Scientist: Our target is a DUF7674 family protein from Proteiniphilum, possibly just one domain of it, and the binder is a 67-residue minibinder.

Target sequence: MKPRLDQYFKRWIPEAYSYDITNKEIDKEVEDYKILHYLGWFCAKHFGELKASEILKMITSLYESEDLFIQNAIENEFLTVLTFNLGVDNLIEIIKTLPQDLQTVYIKVLLEITKEKKI

Starting binder: MKMTFEEVVAAFKEIMKNPGNREAIIEVLERGLEGFKKGPYAKKLLKENPEGFELYFKAMKEALENQ

Computed backbone of the complex, before any changes:
């Protein structure tokens, strides 16, 4: 079963799903990466607010679906963009604020680990 | 506000009270800086805050060794 990001997020961030390109179809995998990139920025902008906390819970649920493409996209786009917009000086606060199941993933992905991921 | 080395060590000790986090930190330390330097995330993080990143690596090691 493959999770669909639009079912989770289109209502929350409809502006990220606006395709104002009339001559090209966007690849589904590229769309998912762009959505997760946007969400990382959005959660950094609203860090500590209820809306960001709810998005983090949805990201955790998507990660737990164990779809390898979605897990890789969360690691490479969402968590990275979140970290860089909040700043690496804030790593401790970021870890402590993440949902518990996502904290372990964050530590492995962003602090030291080169991932060998293939879809 | 920046944290002192001792504050960062104490923070990692608290984080490691979660067994999953402790295992992840052990895996990070076992892979060392060589595995880290090959990843695209490390390249950007080291460029943005090279001293802070090494401080965190040392603090995780200290926190694990002095539990």
């Amino acid at each position: 079963m493959k999770p669909r990001l639009d079912q989770y997020f289109k209502r929350w961030i409809p502006e990220a799903y606006s395709y104002d390109i009339t001559n090209k179809e966007i690849d589904k995998e590229v769309e998912d990466y762009k959505i997760l990139h946007y969400l990382g920025w959005f959660c950094a902008k609203h860090f500590g607010e209820l809306k960001a906390s709810e998005i983090l819970k949805m990201i955790t649920s998507l990660y737990e679906s164990e779809d390898l493409f979605i897990q890789n996209a969360i690691e490479n786009e969402f968590l990275t963009v979140l970290t860089f917009n909040l700043g690496v000086d804030n790593l401790i606060e970021i870890i402590k604020t993440l949902p518990q199941d996502l904290q372990t993933v964050y530590i492995k992905v962003l602090l030291e680990i080169t991932k060998e991921k293939k879809i | 506000m920046k944290m002192t080395f001792e504050e960062v060590v104490a923070a990692f000790k608290e984080i490691m009270k979660n067994p999953g986090n402790r295992e992840a930190i052990i895996e990070v330390l076992e892979r060392g800086l060589e595995g880290f330097k090959k990843g695209p995330y490390a390249k950007k993080l080291l460029k943005e805050n090279p001293e802070g990143f090494e401080l965190y690596f040392k603090a995780m090691k200290e926190a694990l060794e002095n539990q």

Where does it sit?

Colleague: On the target's last helices and neighboring loops, where hydrophobic V88, L91, I92, I95, I107 and L111 lie among polar residues such as D89, K96 and T104. Target residues we meet are numbered above 67 unless I say otherwise. Nothing here has been measured: the structures and every effect on binding are model predictions.

Scientist: We begin with A11S, V28I and P40K. The binder's A11, in helix 1, touches target I92, V28 in helix 2 touches I107, and P40 in helix 4 has no steady partner. What happens?

Colleague: Predicted binding is stronger, so this becomes the working design. S11 keeps I92 and hydrogen-bonds to K96, I28 meets L111, and K40 hydrogen-bonds to N76 and the E75 backbone. The new bonds may outweigh a lost salt bridge from binder E27 to K108, though no substitution can be credited alone.

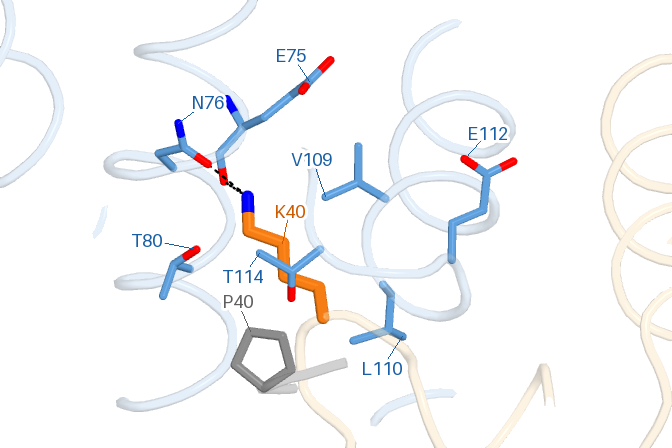
P40K, with the old binder laid onto the new pose, showing the old side chain in gray, the new in orange, and target residues including E75, N76 and V109 in blue. Dashes in these pictures mark polar contacts in a single prediction; the text follows the consensus of the predictions, so the two can differ.

Scientist: What about E48N, at a loop glutamate resting against target V88?

Colleague: Predicted affinity rises, and we keep it. N48 has no steady contact, but the pose shifts: binder R31 and F36 engage T114, while K40 releases E75 and N76. Removing a negative charge near the target's D89 may help.

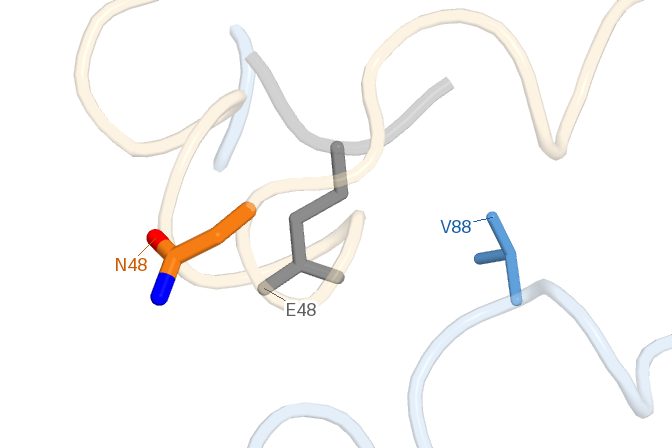
E48N beside target V88.

Scientist: Next is G52K in helix 5, where the glycine only grazes target D89.

Colleague: It scores about level with the working design, so G52 stays. The lysine hydrogen-bonds to the D89 backbone without forming a salt bridge, and losses elsewhere, including binder I25 against I107, may cancel the gain.

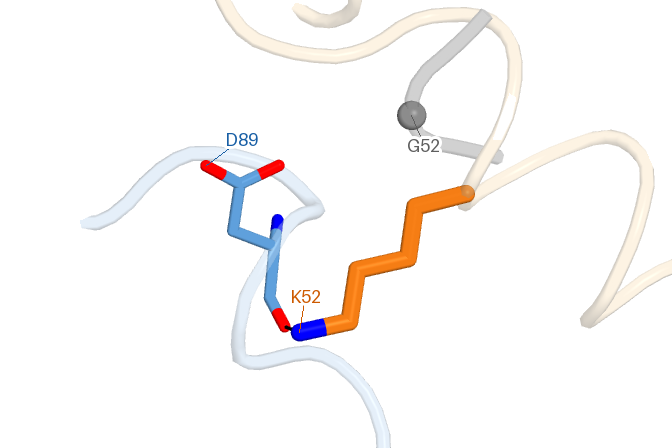
G52K beside target D89.

Scientist: And I15V with R31K? I15, in helix 1, lies against target I95. R31, in helix 2, touches L111 and hydrogen-bonds to its backbone and to T114.

Colleague: Predicted binding is far weaker, and both are dropped. V15 still reaches I95, and K31 holds T114 but loses L111. Either could be responsible, perhaps by thinning the hydrophobic packing.

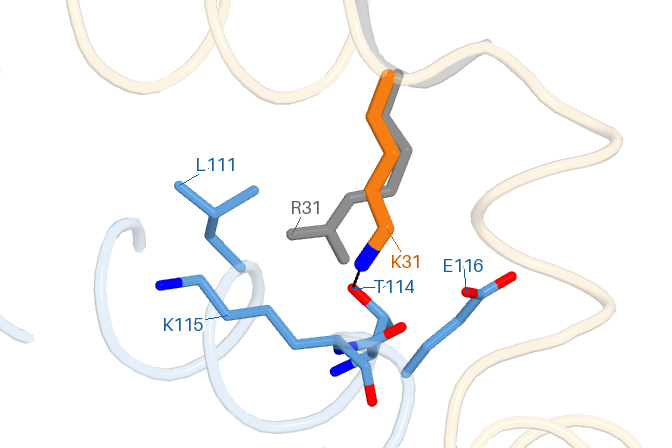
R31K with target L111, T114, K115 and E116.

Scientist: Suppose that arginine is replaced through R31Y, together with V8K in helix 1, where valine touches target I92.

Colleague: That variant scores above the working design and replaces it. K8 still touches I92, presumably through its hydrocarbon stem. Y31 trades the hydrogen bonds for contact with L111 and K115, and binder F36 gains L111. A broad ring may suit that surface, although the pair isn't separated.

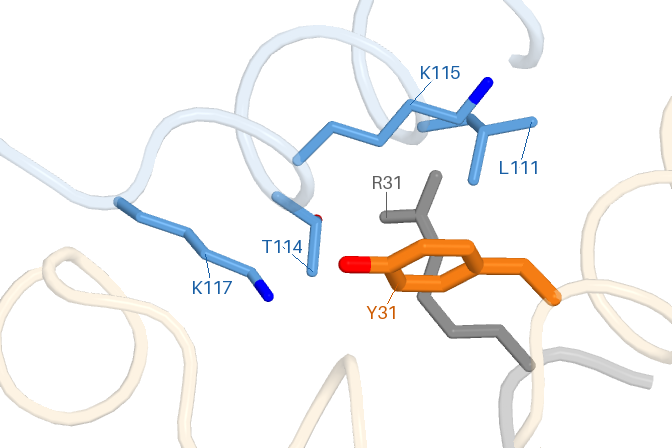
R31Y with target L111, T114, K115 and K117.

Scientist: Now I15A and N48D. I15 contacts target I95 and K96, and N48 hydrogen-bonds through its backbone to D89.

Colleague: Predicted affinity falls sharply, and no reliable pose emerges. Alanine would remove hydrophobic bulk and aspartate would put negative charge near D89, but those explanations are inferences. Neither is kept.

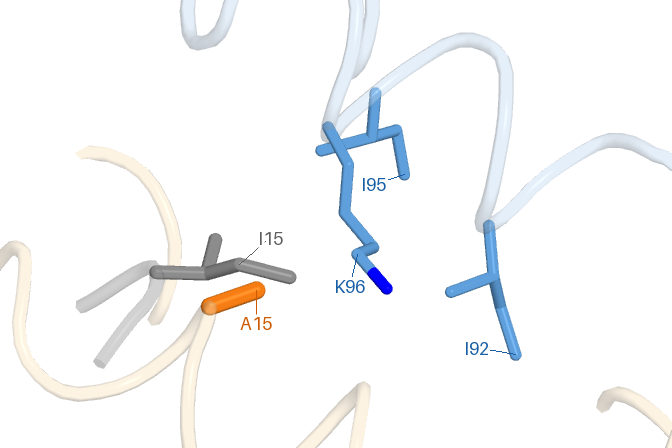
I15A with target I92, I95 and K96.

Scientist: How do I25L, K40E and Y41F fare? I25, in helix 2, touches target I107. In helix 4, K40 touches K117 and K118, and Y41 touches F84, I113 and E116.

Colleague: They score below the working design, which stands. L25 retains I107, and F41 lies against T83, F84, L110 and I113. E40 ends up near the target's E116, so charge repulsion is a plausible contributor.

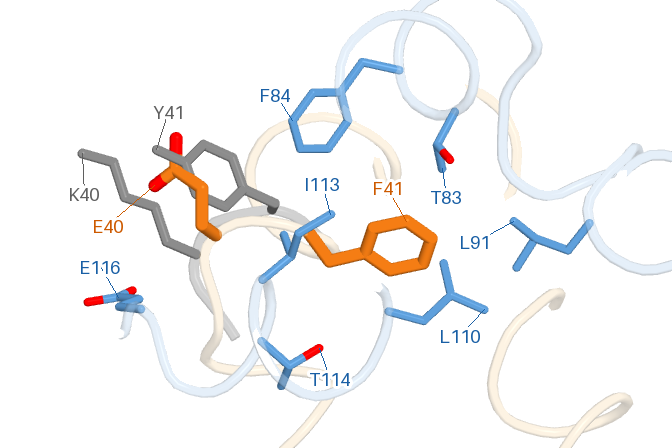
Y41F and K40E with target residues including F84, L110, I113 and E116.

Scientist: Take E27V, Y31E and K40W. E27, in helix 2, skims target K108 and L111, Y31 covers L111 and K115, and K40 reaches K117 and K118.

Colleague: Predicted binding weakens greatly, so we pass over them. V27 only brushes L111, E31 keeps L111 but loses K115, and W40 finds no steady partner. Binder F36 also leaves L111, suggesting poorer coverage of this end of the site.

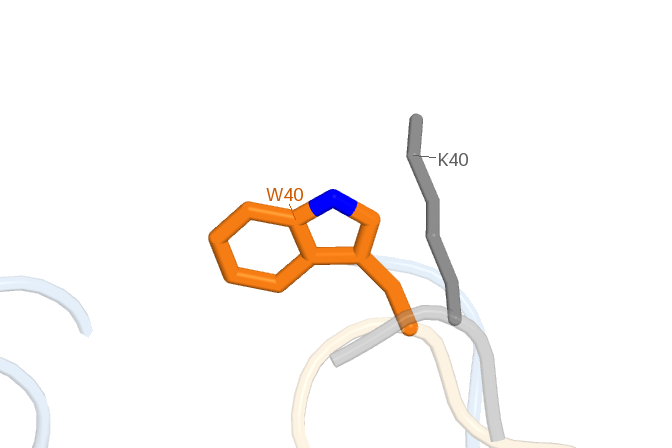
K40W, with the old binder laid onto the new pose and no target residue near enough to draw.

Scientist: Then N21R, L46F and Y56G. N21, in helix 2, hydrogen-bonds to target Q103 and T104. Loop residue L46 touches V88, and Y56, in helix 5, hydrogen-bonds to the backbone at V88, D89 and L91.

Colleague: The variant scores far below, without a dependable pose, and is discarded. Arginine may be too long for the asparagine's bonds, while glycine removes the tyrosine side chain and can destabilize a helix. Their shares of the loss are unknown.

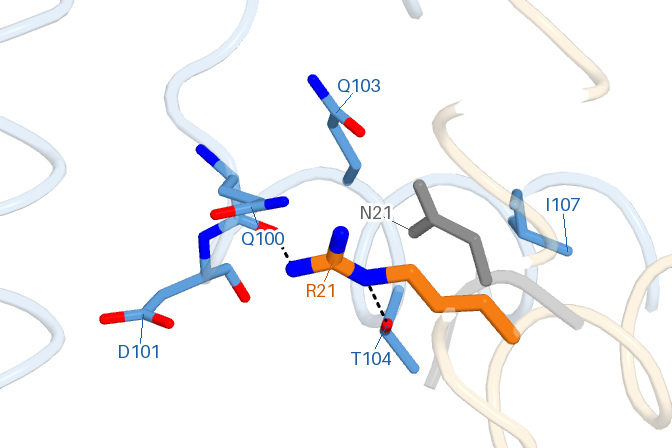
N21R with target residues including Q103, T104 and I107.

Scientist: What of I25W and L45A? I25 meets target I107, while L45, in helix 4, rests on T83 and F84 and makes a backbone hydrogen bond with V88.

Colleague: Predicted affinity falls a long way, and neither carries forward. W25 spreads across I95, I107 and L110, but A45 touches only V88. The tryptophan may crowd the interface, or the alanine may leave a gap beside F84.

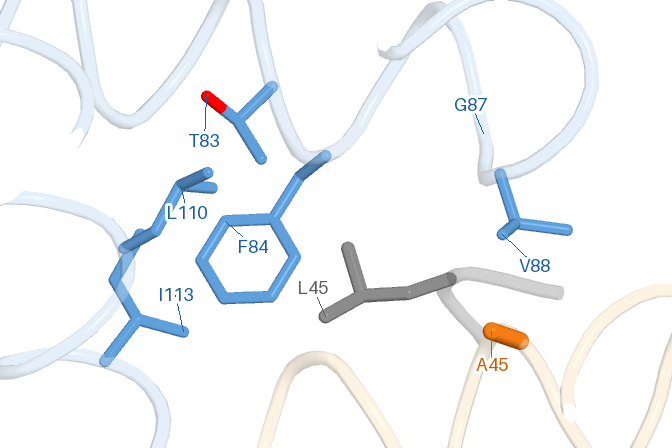
L45A with target residues including T83, F84 and V88.

Scientist: And I15T alone, at the isoleucine contacting target I95 and K96?

Colleague: Predicted binding is weaker, so isoleucine stays. T15 makes only glancing contact with I95 and I107, and binder S11 loses its hydrogen bond to K96. Threonine is branched too, but smaller and polar, suggesting that this position needs hydrophobic bulk.

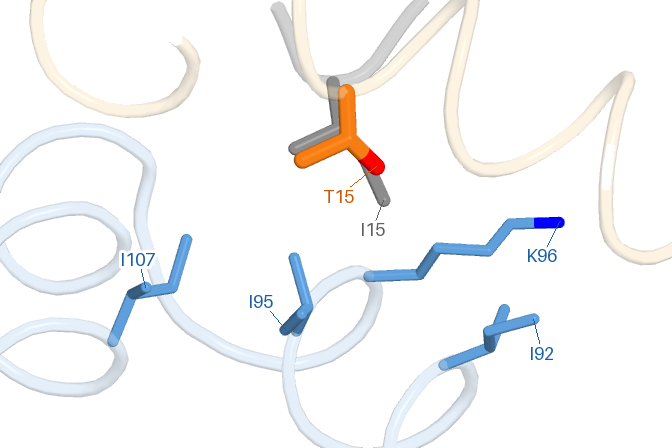
I15T with target I92, I95, K96 and I107.

Scientist: How about G39A, at a loop glycine that brushes target T114?

Colleague: It scores below the working design and is set aside. A39 sits more firmly against T114, yet binder L46 loses V88, and K47 and N48 lose their bonds to D89. The local contacts don't explain the drop, though those distant losses might.

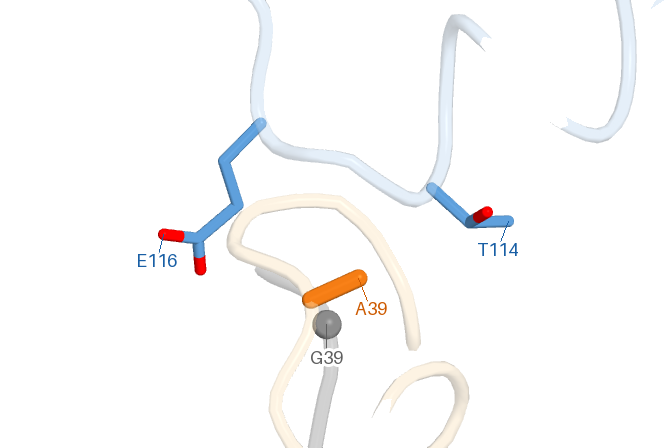
G39A with target T114 and E116.

Scientist: Consider M3A, A24S and K47H. M3, in the opening loop, touches target I92. A24, in helix 2, touches I107 and K108, and loop residue K47 bonds through its backbone to D89.

Colleague: Predicted binding is much weaker, and the working design holds. H47 hydrogen-bonds to the F84 backbone, but A3 loses I92, S24 makes only faint contacts, and binder N21 loses Q103. A polar serine may fit poorly against I107, among other possible causes.

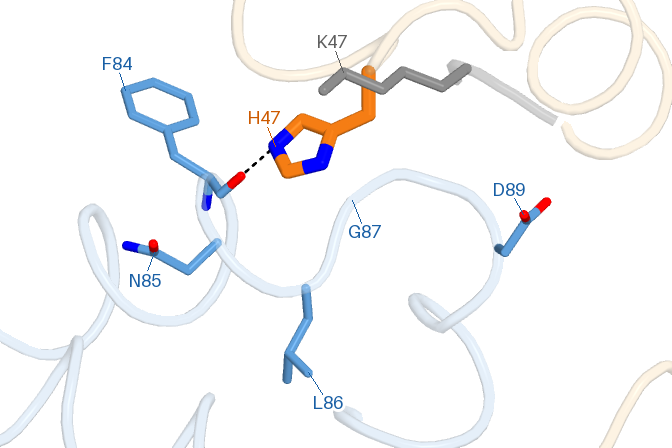
K47H with target residues including F84, N85, G87 and D89.

Scientist: What do I15L, L45F and F53W do? I15 touches target I95 and K96, L45 touches T83, F84 and V88, and F53, in helix 5, touches V88.

Colleague: Predicted affinity falls steeply, so they are dropped. The binder takes a different pose, with L15 at V88, W53 at T104, V105 and K108, and F45 against target residues including T60, Y63 and E64. The altered shapes may no longer fit the previous arrangement.

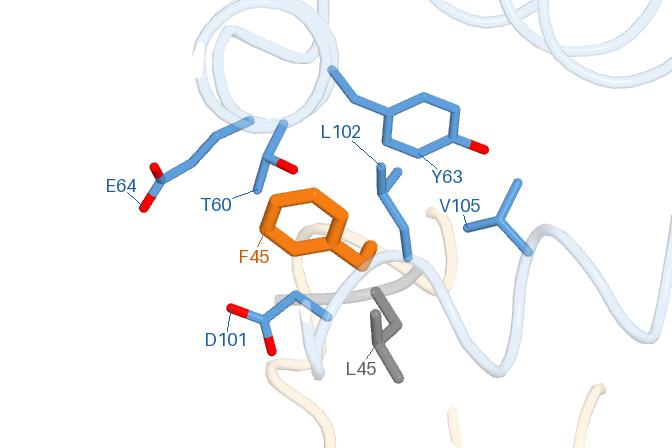
L45F, with the old binder laid onto the new pose, near target residues including T60, Y63, E64 and L102.

Scientist: Now G39S, K40Y and A42F. G39 grazes target T114, K40 touches K117 and K118, and A42, in helix 4, has no steady partner.

Colleague: Predicted binding is stronger, making this the working design. S39 hydrogen-bonds to the T114 backbone, something alanine's side chain cannot do. Y40 lies against K118, and F42 reaches V88, L110 and T114. The phenylalanine may fill unused hydrophobic space, but the gain belongs to the set.

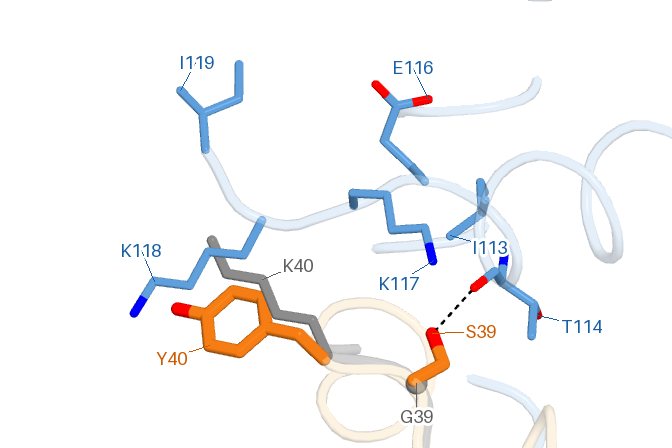
K40Y and G39S with target residues including T114, E116 and K118.

Scientist: Next come Y31R, F36L and Y40P. Y31 covers target L111, T114 and K115. F36, in helix 3, touches L111 and T114, and Y40 touches K118.

Colleague: That variant scores far below, so the rings stay. R31 regains hydrogen bonds to T114, but L36 loses L111 and P40 merely skims E116. Those bonds apparently cannot make up for the lost aromatic surface.

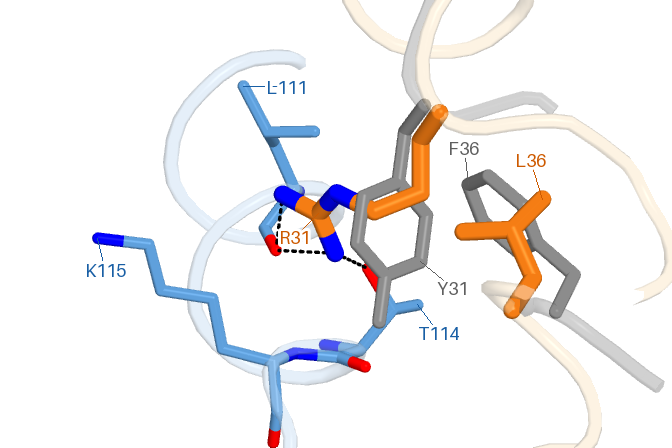
Y31R and F36L with target L111, T114 and K115.

Scientist: And A24W, F36T and Y56K? A24 sits against target I107 and K108, and F36 against L111 and T114. Y56 touches I92 and hydrogen-bonds to the D89 and L91 backbone.

Colleague: Predicted affinity falls drastically, no pose is trustworthy, and none is kept. Tryptophan may not fit where alanine did, while the other substitutions remove rings from hydrophobic surfaces. Any of these could contribute.

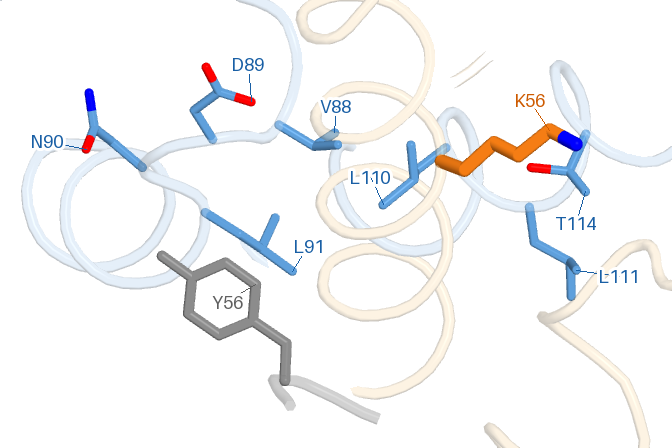
Y56K, with the variant laid onto the earlier design's pose, near target residues including V88, D89 and L91.

Scientist: What about K8Y, I28Y and L45T? K8 touches target I92, I28 touches I107, and L45 spans T83, F84 and V88.

Colleague: Predicted binding is far weaker, leaving the working design unchanged. Y8 keeps I92, although binder M3 loses it, and Y28 moves to L110 and L111. T45 retains only F84, so reduced packing there may be part of the cost.

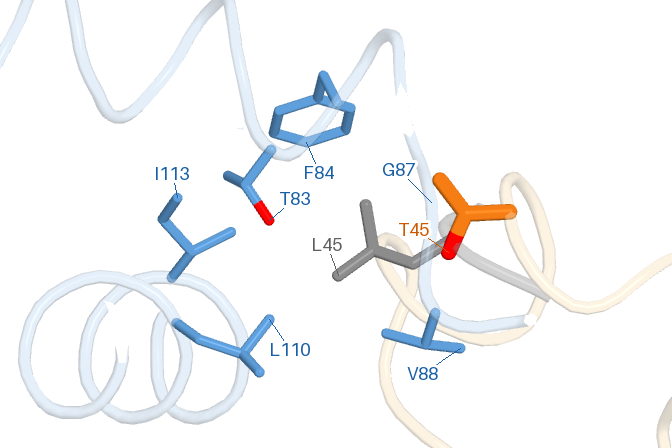
L45T with target residues including T83, F84 and V88.

Scientist: Which design comes out best overall?

Colleague: The one carrying V8K, A11S, V28I, R31Y, G39S, K40Y, A42F and E48N. It scores far above the start, with a confidently predicted interface.

Final binder: MKMTFEEKVASFKEIMKNPGNREAIIEILEYGLEGFKKSYYFKKLLKNNPEGFELYFKAMKEALENQ

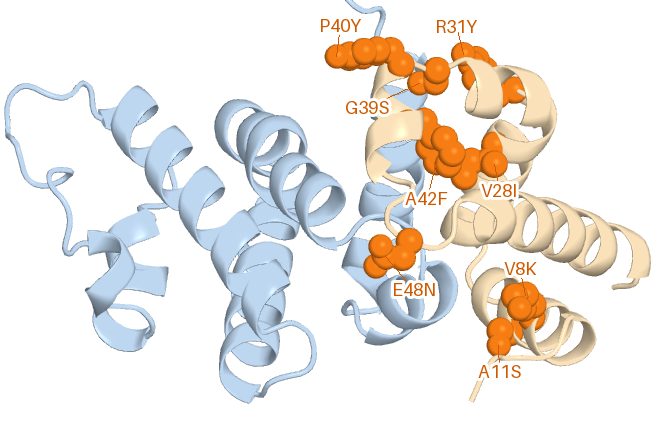
The final complex, with the target pale blue, the binder pale orange, and side chains that differ from the start as orange spheres.

Scientist: So what does this target want from a binder?

Colleague: The predictions favor broad hydrophobic coverage. Binder M3, K8 and F12 gather around target I92, I15 meets I95, and small A24 joins I25 and I28 at I107. Aromatics at binder positions 31, 36 and 40 to 42 cover the region from L110 to K118, while leucine at 45 spans T83, F84 and V88.

They also favor well-placed hydrogen bonds: binder S11 to K96, N21 to Q103 and T104, S39 to the T114 backbone, and Y56 to the D89 and L91 backbone, with neutral asparagine at 48 beside D89.

They argue against acidic side chains at binder positions 40 and 48, shrinking I15 or L45, removing the rings at 31, 36 and 56, or forcing tryptophan into 24 or 25. The preferences for isoleucine over threonine at 15 and asparagine over glutamate at 48 rest on single substitutions. Most of the rest comes from grouped changes and is less certain.